# Designing a minibinder against PadR

The target was PadR, a PadR family transcriptional regulator from Actinomycetes.

Target sequence: MDSDRRAQWLRGVLAPCVLALLARRESYGYELARELAAAGLGEIPGGTLYPLLLRLERDHLVESVWREGTTGPARKYYRATTAGRRALRELTADWEVFSRGVASILGKGQA

Starting binder: DPQRRFAGALKSPELAWRMYNLVDYLNFRIRAYEATGDPSALSPAFFERLFRELRAIRDEAPPENRPLAEEALRALEEARRRAQQ

All structures and binding changes described here were computed, not measured.

## Design 1: F28V

The binder's Phe28, on helix 2, rested against target Trp66. The F28V variant's predicted binding paralleled that of the start, which remained the working design. Valine still reached Trp66, suggesting that this contact did not require a ring.

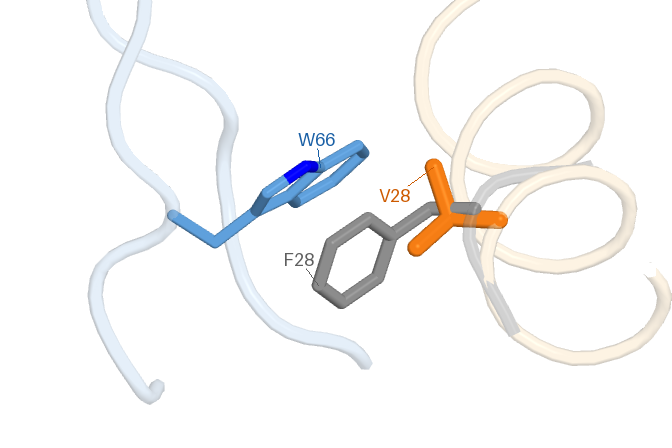
F28V beside target Trp66, with the old side chain gray, the new one orange and the target blue. Throughout, dashed lines are the polar contacts of just the one model drawn; the description keeps to bonds found in a majority of the models.

## Design 2: N21M

Binder Asn21, on helix 2, hydrogen-bonded to the backbone of target Ala74. With N21M installed, the binder was predicted to be inferior. It could not be placed confidently, perhaps because methionine lacks the amide that made this bond.

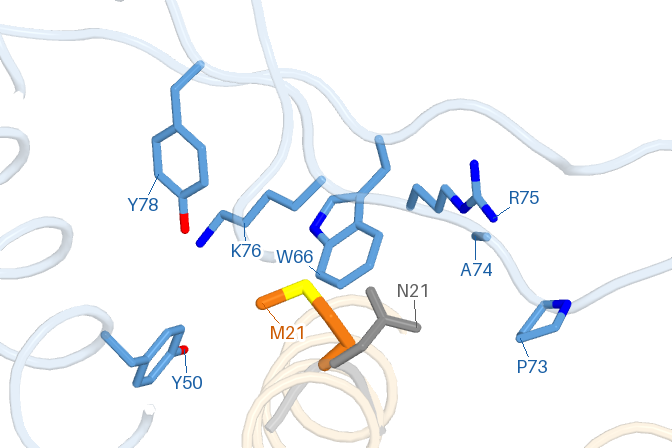
N21M near target Pro73, Ala74, Arg75 and Lys76.

## Design 3: D24T

Binder Asp24, also on helix 2, hydrogen-bonded to target Tyr50, touched Trp66 and formed a salt bridge with Lys76. Predicted affinity was lower for D24T. No reliable binding arrangement emerged, plausibly because neutral threonine cannot pair with the lysine's charge.

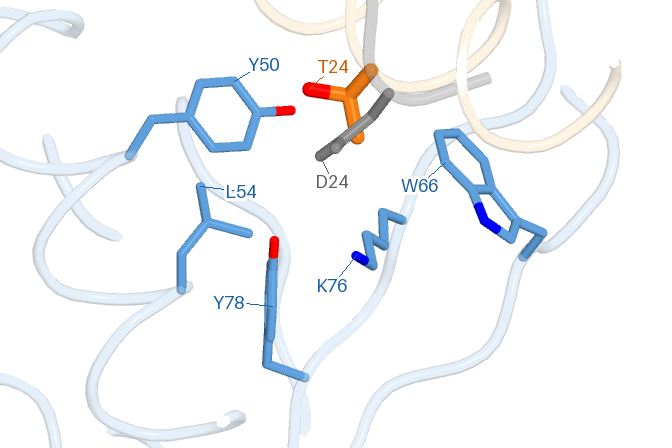
D24T near target Tyr50, Trp66 and Lys76.

## Design 4: L22A/D24E

Binder Leu22, on helix 2, had no consistent target contact, while Asp24 engaged target Tyr50, Trp66 and Lys76. L22A/D24E outperformed the working design in predicted binding and replaced it.

Glu24 kept aspartate's interactions and also packed against Lys76. Target Tyr28 gained a backbone hydrogen bond with binder Trp17 and contact with binder Asn21. The longer acid may have let the helix settle better, although Ala22, still without a steady contact, could have contributed indirectly.

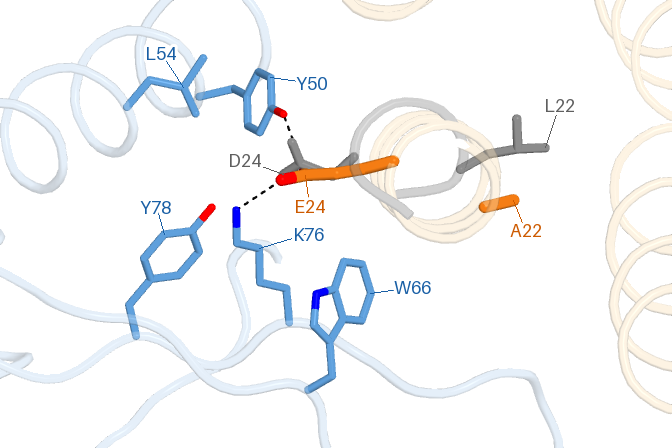
L22A/D24E with target Tyr50, Trp66 and Lys76.

## Design 5: E14R

Binder Glu14, early in helix 2, lay against target Tyr30. With E14R installed, modelled binding was about equivalent, and the working design stayed. Arginine retained the contact, suggesting that charge mattered little here, although both recently gained interactions with target Tyr28 disappeared.

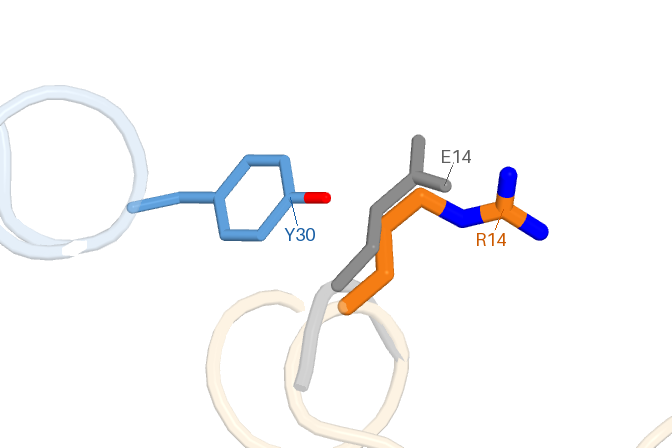
E14R beside target Tyr30.

## Design 6: N21M

In the L22A/D24E background, binder Asn21 touched target Tyr28 and Arg75 and hydrogen-bonded to the backbone of Ala74 and Lys76. Computed affinity was lower for N21M. Methionine leaned on target Trp66 and Lys76 instead, and binder Trp17 lost its bond to Tyr28. Nonpolar packing apparently could not replace the amide's hydrogen bonds.

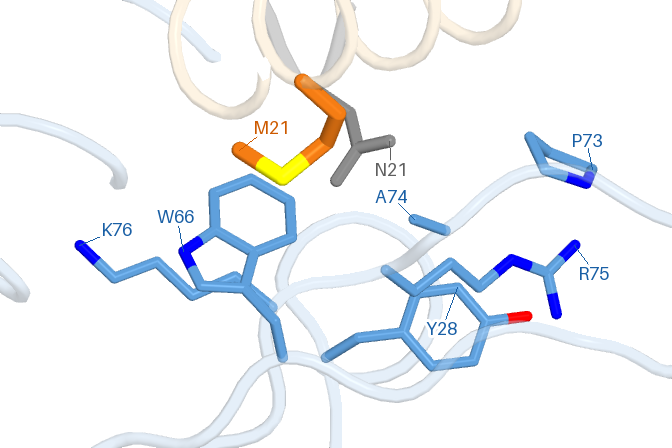
N21M among target Tyr28, Trp66, Ala74 and Lys76.

## Design 7: Q3F

Binder Gln3, on helix 1, touched target Tyr50. The Q3F variant far outperformed the working design in predicted binding, and the substitution was carried forward.

Phe3 itself made no lasting target contact. Binder Arg4, Pro13 and Trp17 gained packing against target Tyr30 (Pro13), Tyr50 (Arg4) and Leu53 (Trp17), while binder Tyr25 left target Ala74. The helices may have shifted, but the contacts do not readily explain so large a gain.

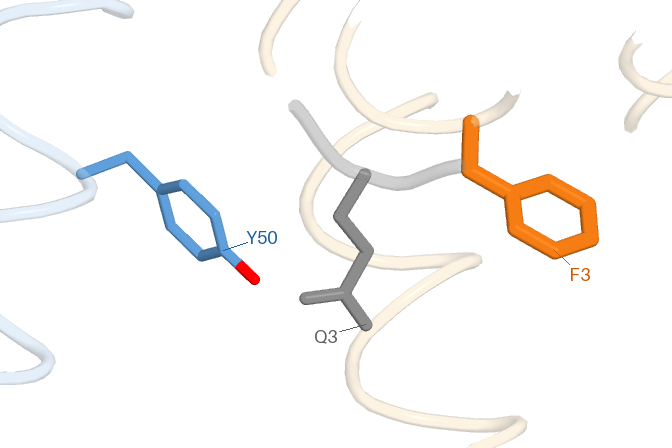
Q3F with target Tyr50.

## Design 8: E24M/E53K

Binder Glu24 bonded to target Tyr50 and Lys76, though close to the like charge of target Glu57. Binder Glu53, on helix 3, touched target Pro73. With E24M/E53K installed, the binder was predicted to be far inferior.

Met24 preserved the packing but neither the hydrogen bond nor the salt bridge, and Lys53 only grazed Pro73. Contacts with target Tyr28 and Leu53 also went. Losing the acid at position 24 was a plausible cause, but neither substitution was tested alone.

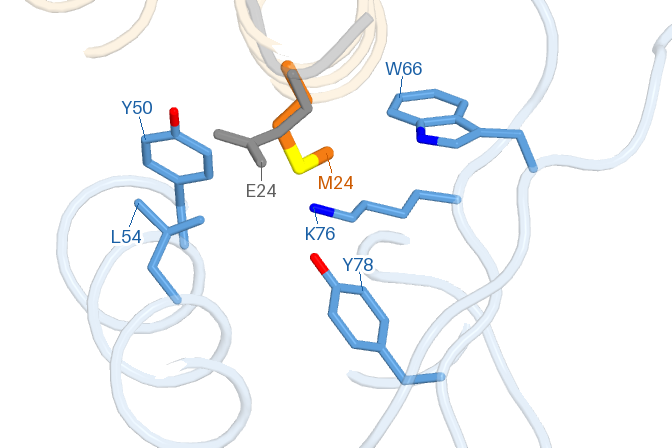
E24M near target Tyr50, Trp66 and Lys76.

## Design 9: W17F/N21G

Binder Trp17, on helix 2, nestled among target Gly29, Tyr30, Gly46, Leu49, Tyr50 and Leu53, while Asn21 bonded to the target backbone. Predicted affinity was far lower for W17F/N21G, and the complex could not be modelled confidently. A smaller ring, a missing amide and glycine's tendency to loosen helices could each have contributed.

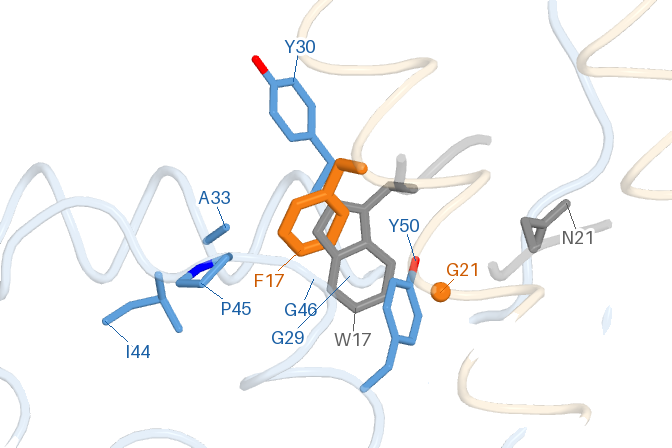
W17F/N21G with target Gly29, Tyr30, Gly46 and Tyr50.

## Design 10: W17E/Y25F

Binder Trp17 occupied the patch between target Tyr30 and Tyr50, and Tyr25, further along helix 2, touched target Trp66. The W17E/Y25F variant's computed binding fell far short of the working design's.

Glu17 formed a salt bridge with target Arg75 and a hydrogen bond to the Tyr30 backbone, but reached neither the patch's glycines nor its leucines. Phe25 touched target Trp66 and Ala74. The new polar bonds probably could not repay the lost burial, though this pair alone could not separate the substitutions.

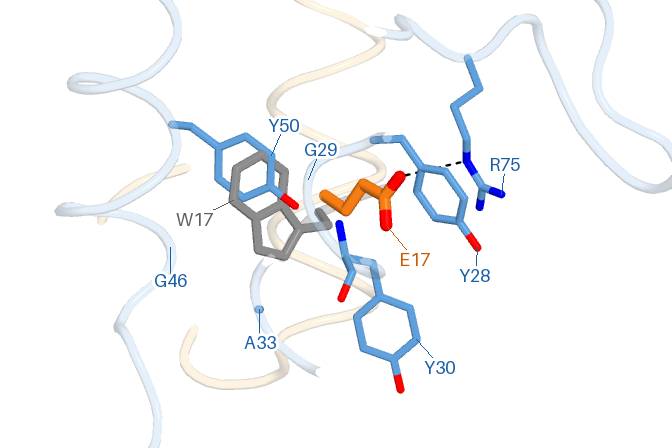
W17E among target Tyr28, Tyr30, Tyr50 and Arg75.

## Design 11: E24K

Binder Glu24 paired with target Lys76 near target Glu57. With E24K installed, the binder was expected to be far inferior, and its placement was uncertain. Reversing the charge likely turned attraction to Lys76 into repulsion, outweighing any benefit near Glu57.

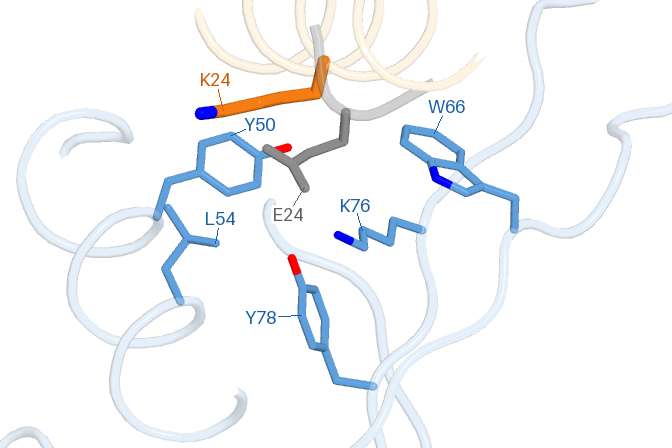
E24K near target Tyr50, Trp66 and Lys76.

## Design 12: R4L

Binder Arg4, on helix 1, lay against target Tyr50. Predicted affinity was higher for R4L, which joined the working design. Leucine kept the same partner, so the contacts alone did not explain the gain. A compact nonpolar side chain may have suited the ring better than a flexible, charged one.

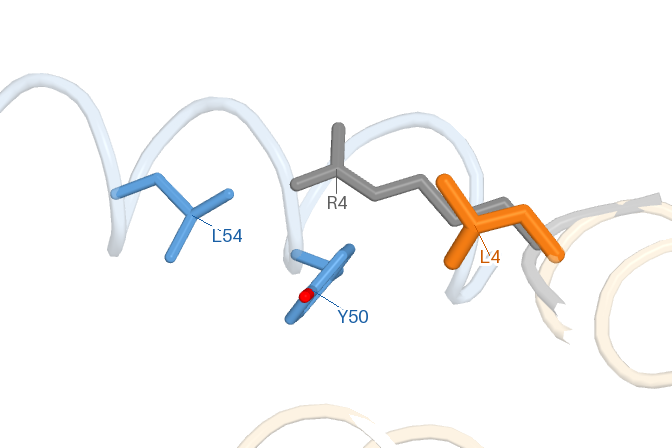
R4L beside target Tyr50 and Leu54.

## Design 13: W17S

Binder Trp17 spanned the target helices carrying Tyr30 and Tyr50. The W17S variant greatly underperformed the working design in modelled binding.

Serine hydrogen-bonded to Tyr50 and the Tyr30 backbone but packed only against Tyr30. Binder Leu4 lost its packing with Tyr50, and binder Glu24 its hydrogen bond. This single substitution suggested that the broad indole both covered the patch and positioned its neighbours.

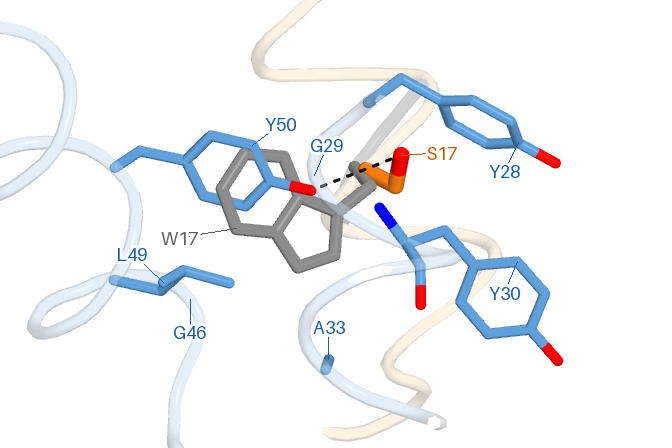
W17S among target Gly29, Tyr30, Leu49 and Tyr50.

## Design 14: E14I/W17I

Binder Glu14 touched target Tyr30, and Trp17 filled the adjoining patch. With E14I/W17I installed, the binder was predicted to be far inferior, with no dependable bound structure. Branched isoleucine probably could not mimic a flat indole, although E14I may have shared the blame.

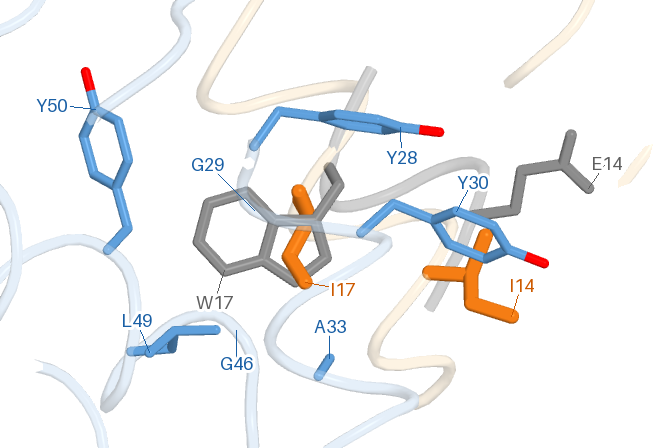
E14I/W17I with target Tyr30, Gly46, Leu49 and Tyr50.

## Design 15: P13R/E24Y

Binder Pro13, early in helix 2, touched target Tyr30, while Glu24 bonded to target Tyr50 and Lys76. Computed affinity was far lower for P13R/E24Y, and the new contacts could not be established. Bulky, neutral tyrosine could not supply the salt bridge, a likely cost, but replacing proline may also have mattered.

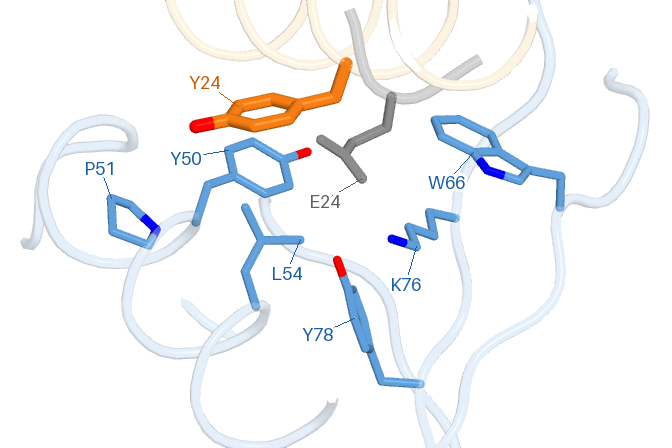
E24Y near target Tyr50, Trp66 and Lys76.

## Design 16: Y25F

Binder Tyr25 now rested on target Trp66 and Pro73. The Y25F variant's predicted binding roughly matched the working design's, and tyrosine was retained. Phenylalanine kept both contacts, so the hydroxyl seemed dispensable, pointing to W17E as the main liability in design 10.

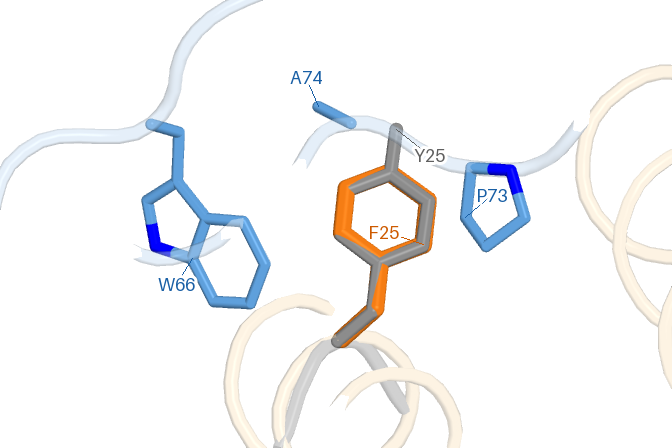
Y25F beside target Trp66, Pro73 and Ala74.

## Design 17: Y25R

Y25R replaced the same binder tyrosine against target Trp66 and Pro73. With it installed, the binder was predicted to be about equivalent, leaving the working design unchanged. Arginine kept both contacts, probably through its long hydrocarbon stem. Binder Arg49, on helix 3, lost its salt bridge to target Glu68 and its hydrogen bond to the Gly72 backbone, at little apparent net cost.

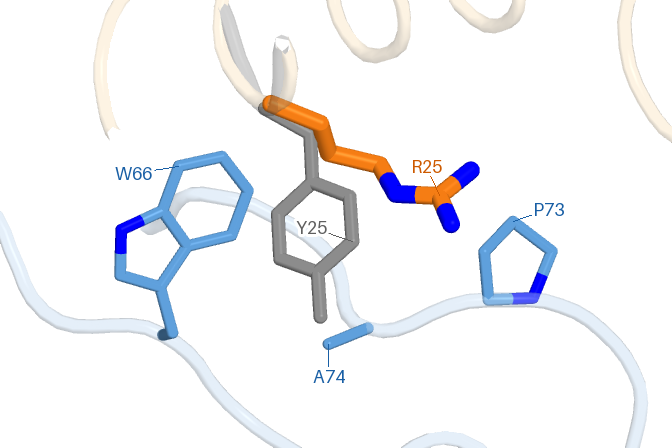
Y25R beside target Trp66, Pro73 and Ala74.

## What this target wants from a binder

The best overall was design 12, carrying Q3F/R4L/L22A/D24E. It was predicted to bind far better than the start, through a confidently modelled interface.

Final binder: DPFLRFAGALKSPELAWRMYNAVEYLNFRIRAYEATGDPSALSPAFFERLFRELRAIRDEAPPENRPLAEEALRALEEARRRAQQ

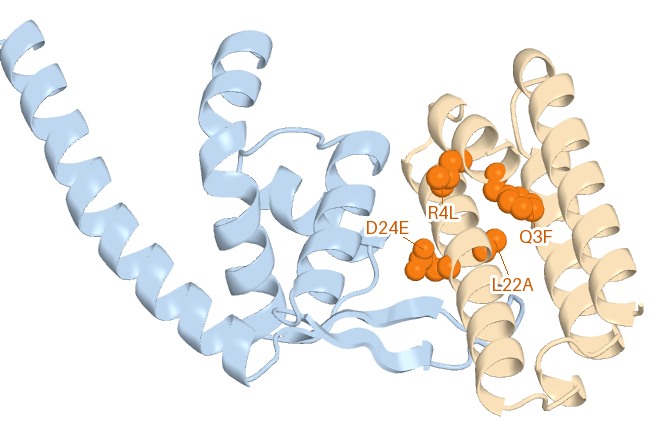
The final complex, with the target pale blue, the binder pale orange and side chains that differ from the start as orange spheres.

The predictions favor an interface carried by binder positions 17, 21 and 24 on helix 2. Position 17 prefers tryptophan, spread across the patch between target Tyr30 and Tyr50. Position 21 prefers asparagine, whose amide bonds to the backbone of target Ala74 and Lys76. Position 24 prefers an acid to engage target Tyr50 and Lys76, with glutamate, alongside binder Ala22, faring best.

On binder helix 1, the predictions favor leucine at position 4, against target Tyr50, and phenylalanine at position 3, whose benefit appears indirect. Binder positions 14, 25 and 28 tolerated replacements that preserved their packing. The changes to avoid, by these predictions, are shrinking Trp17, removing the Asn21 amide, and neutralizing or reversing the charge at position 24.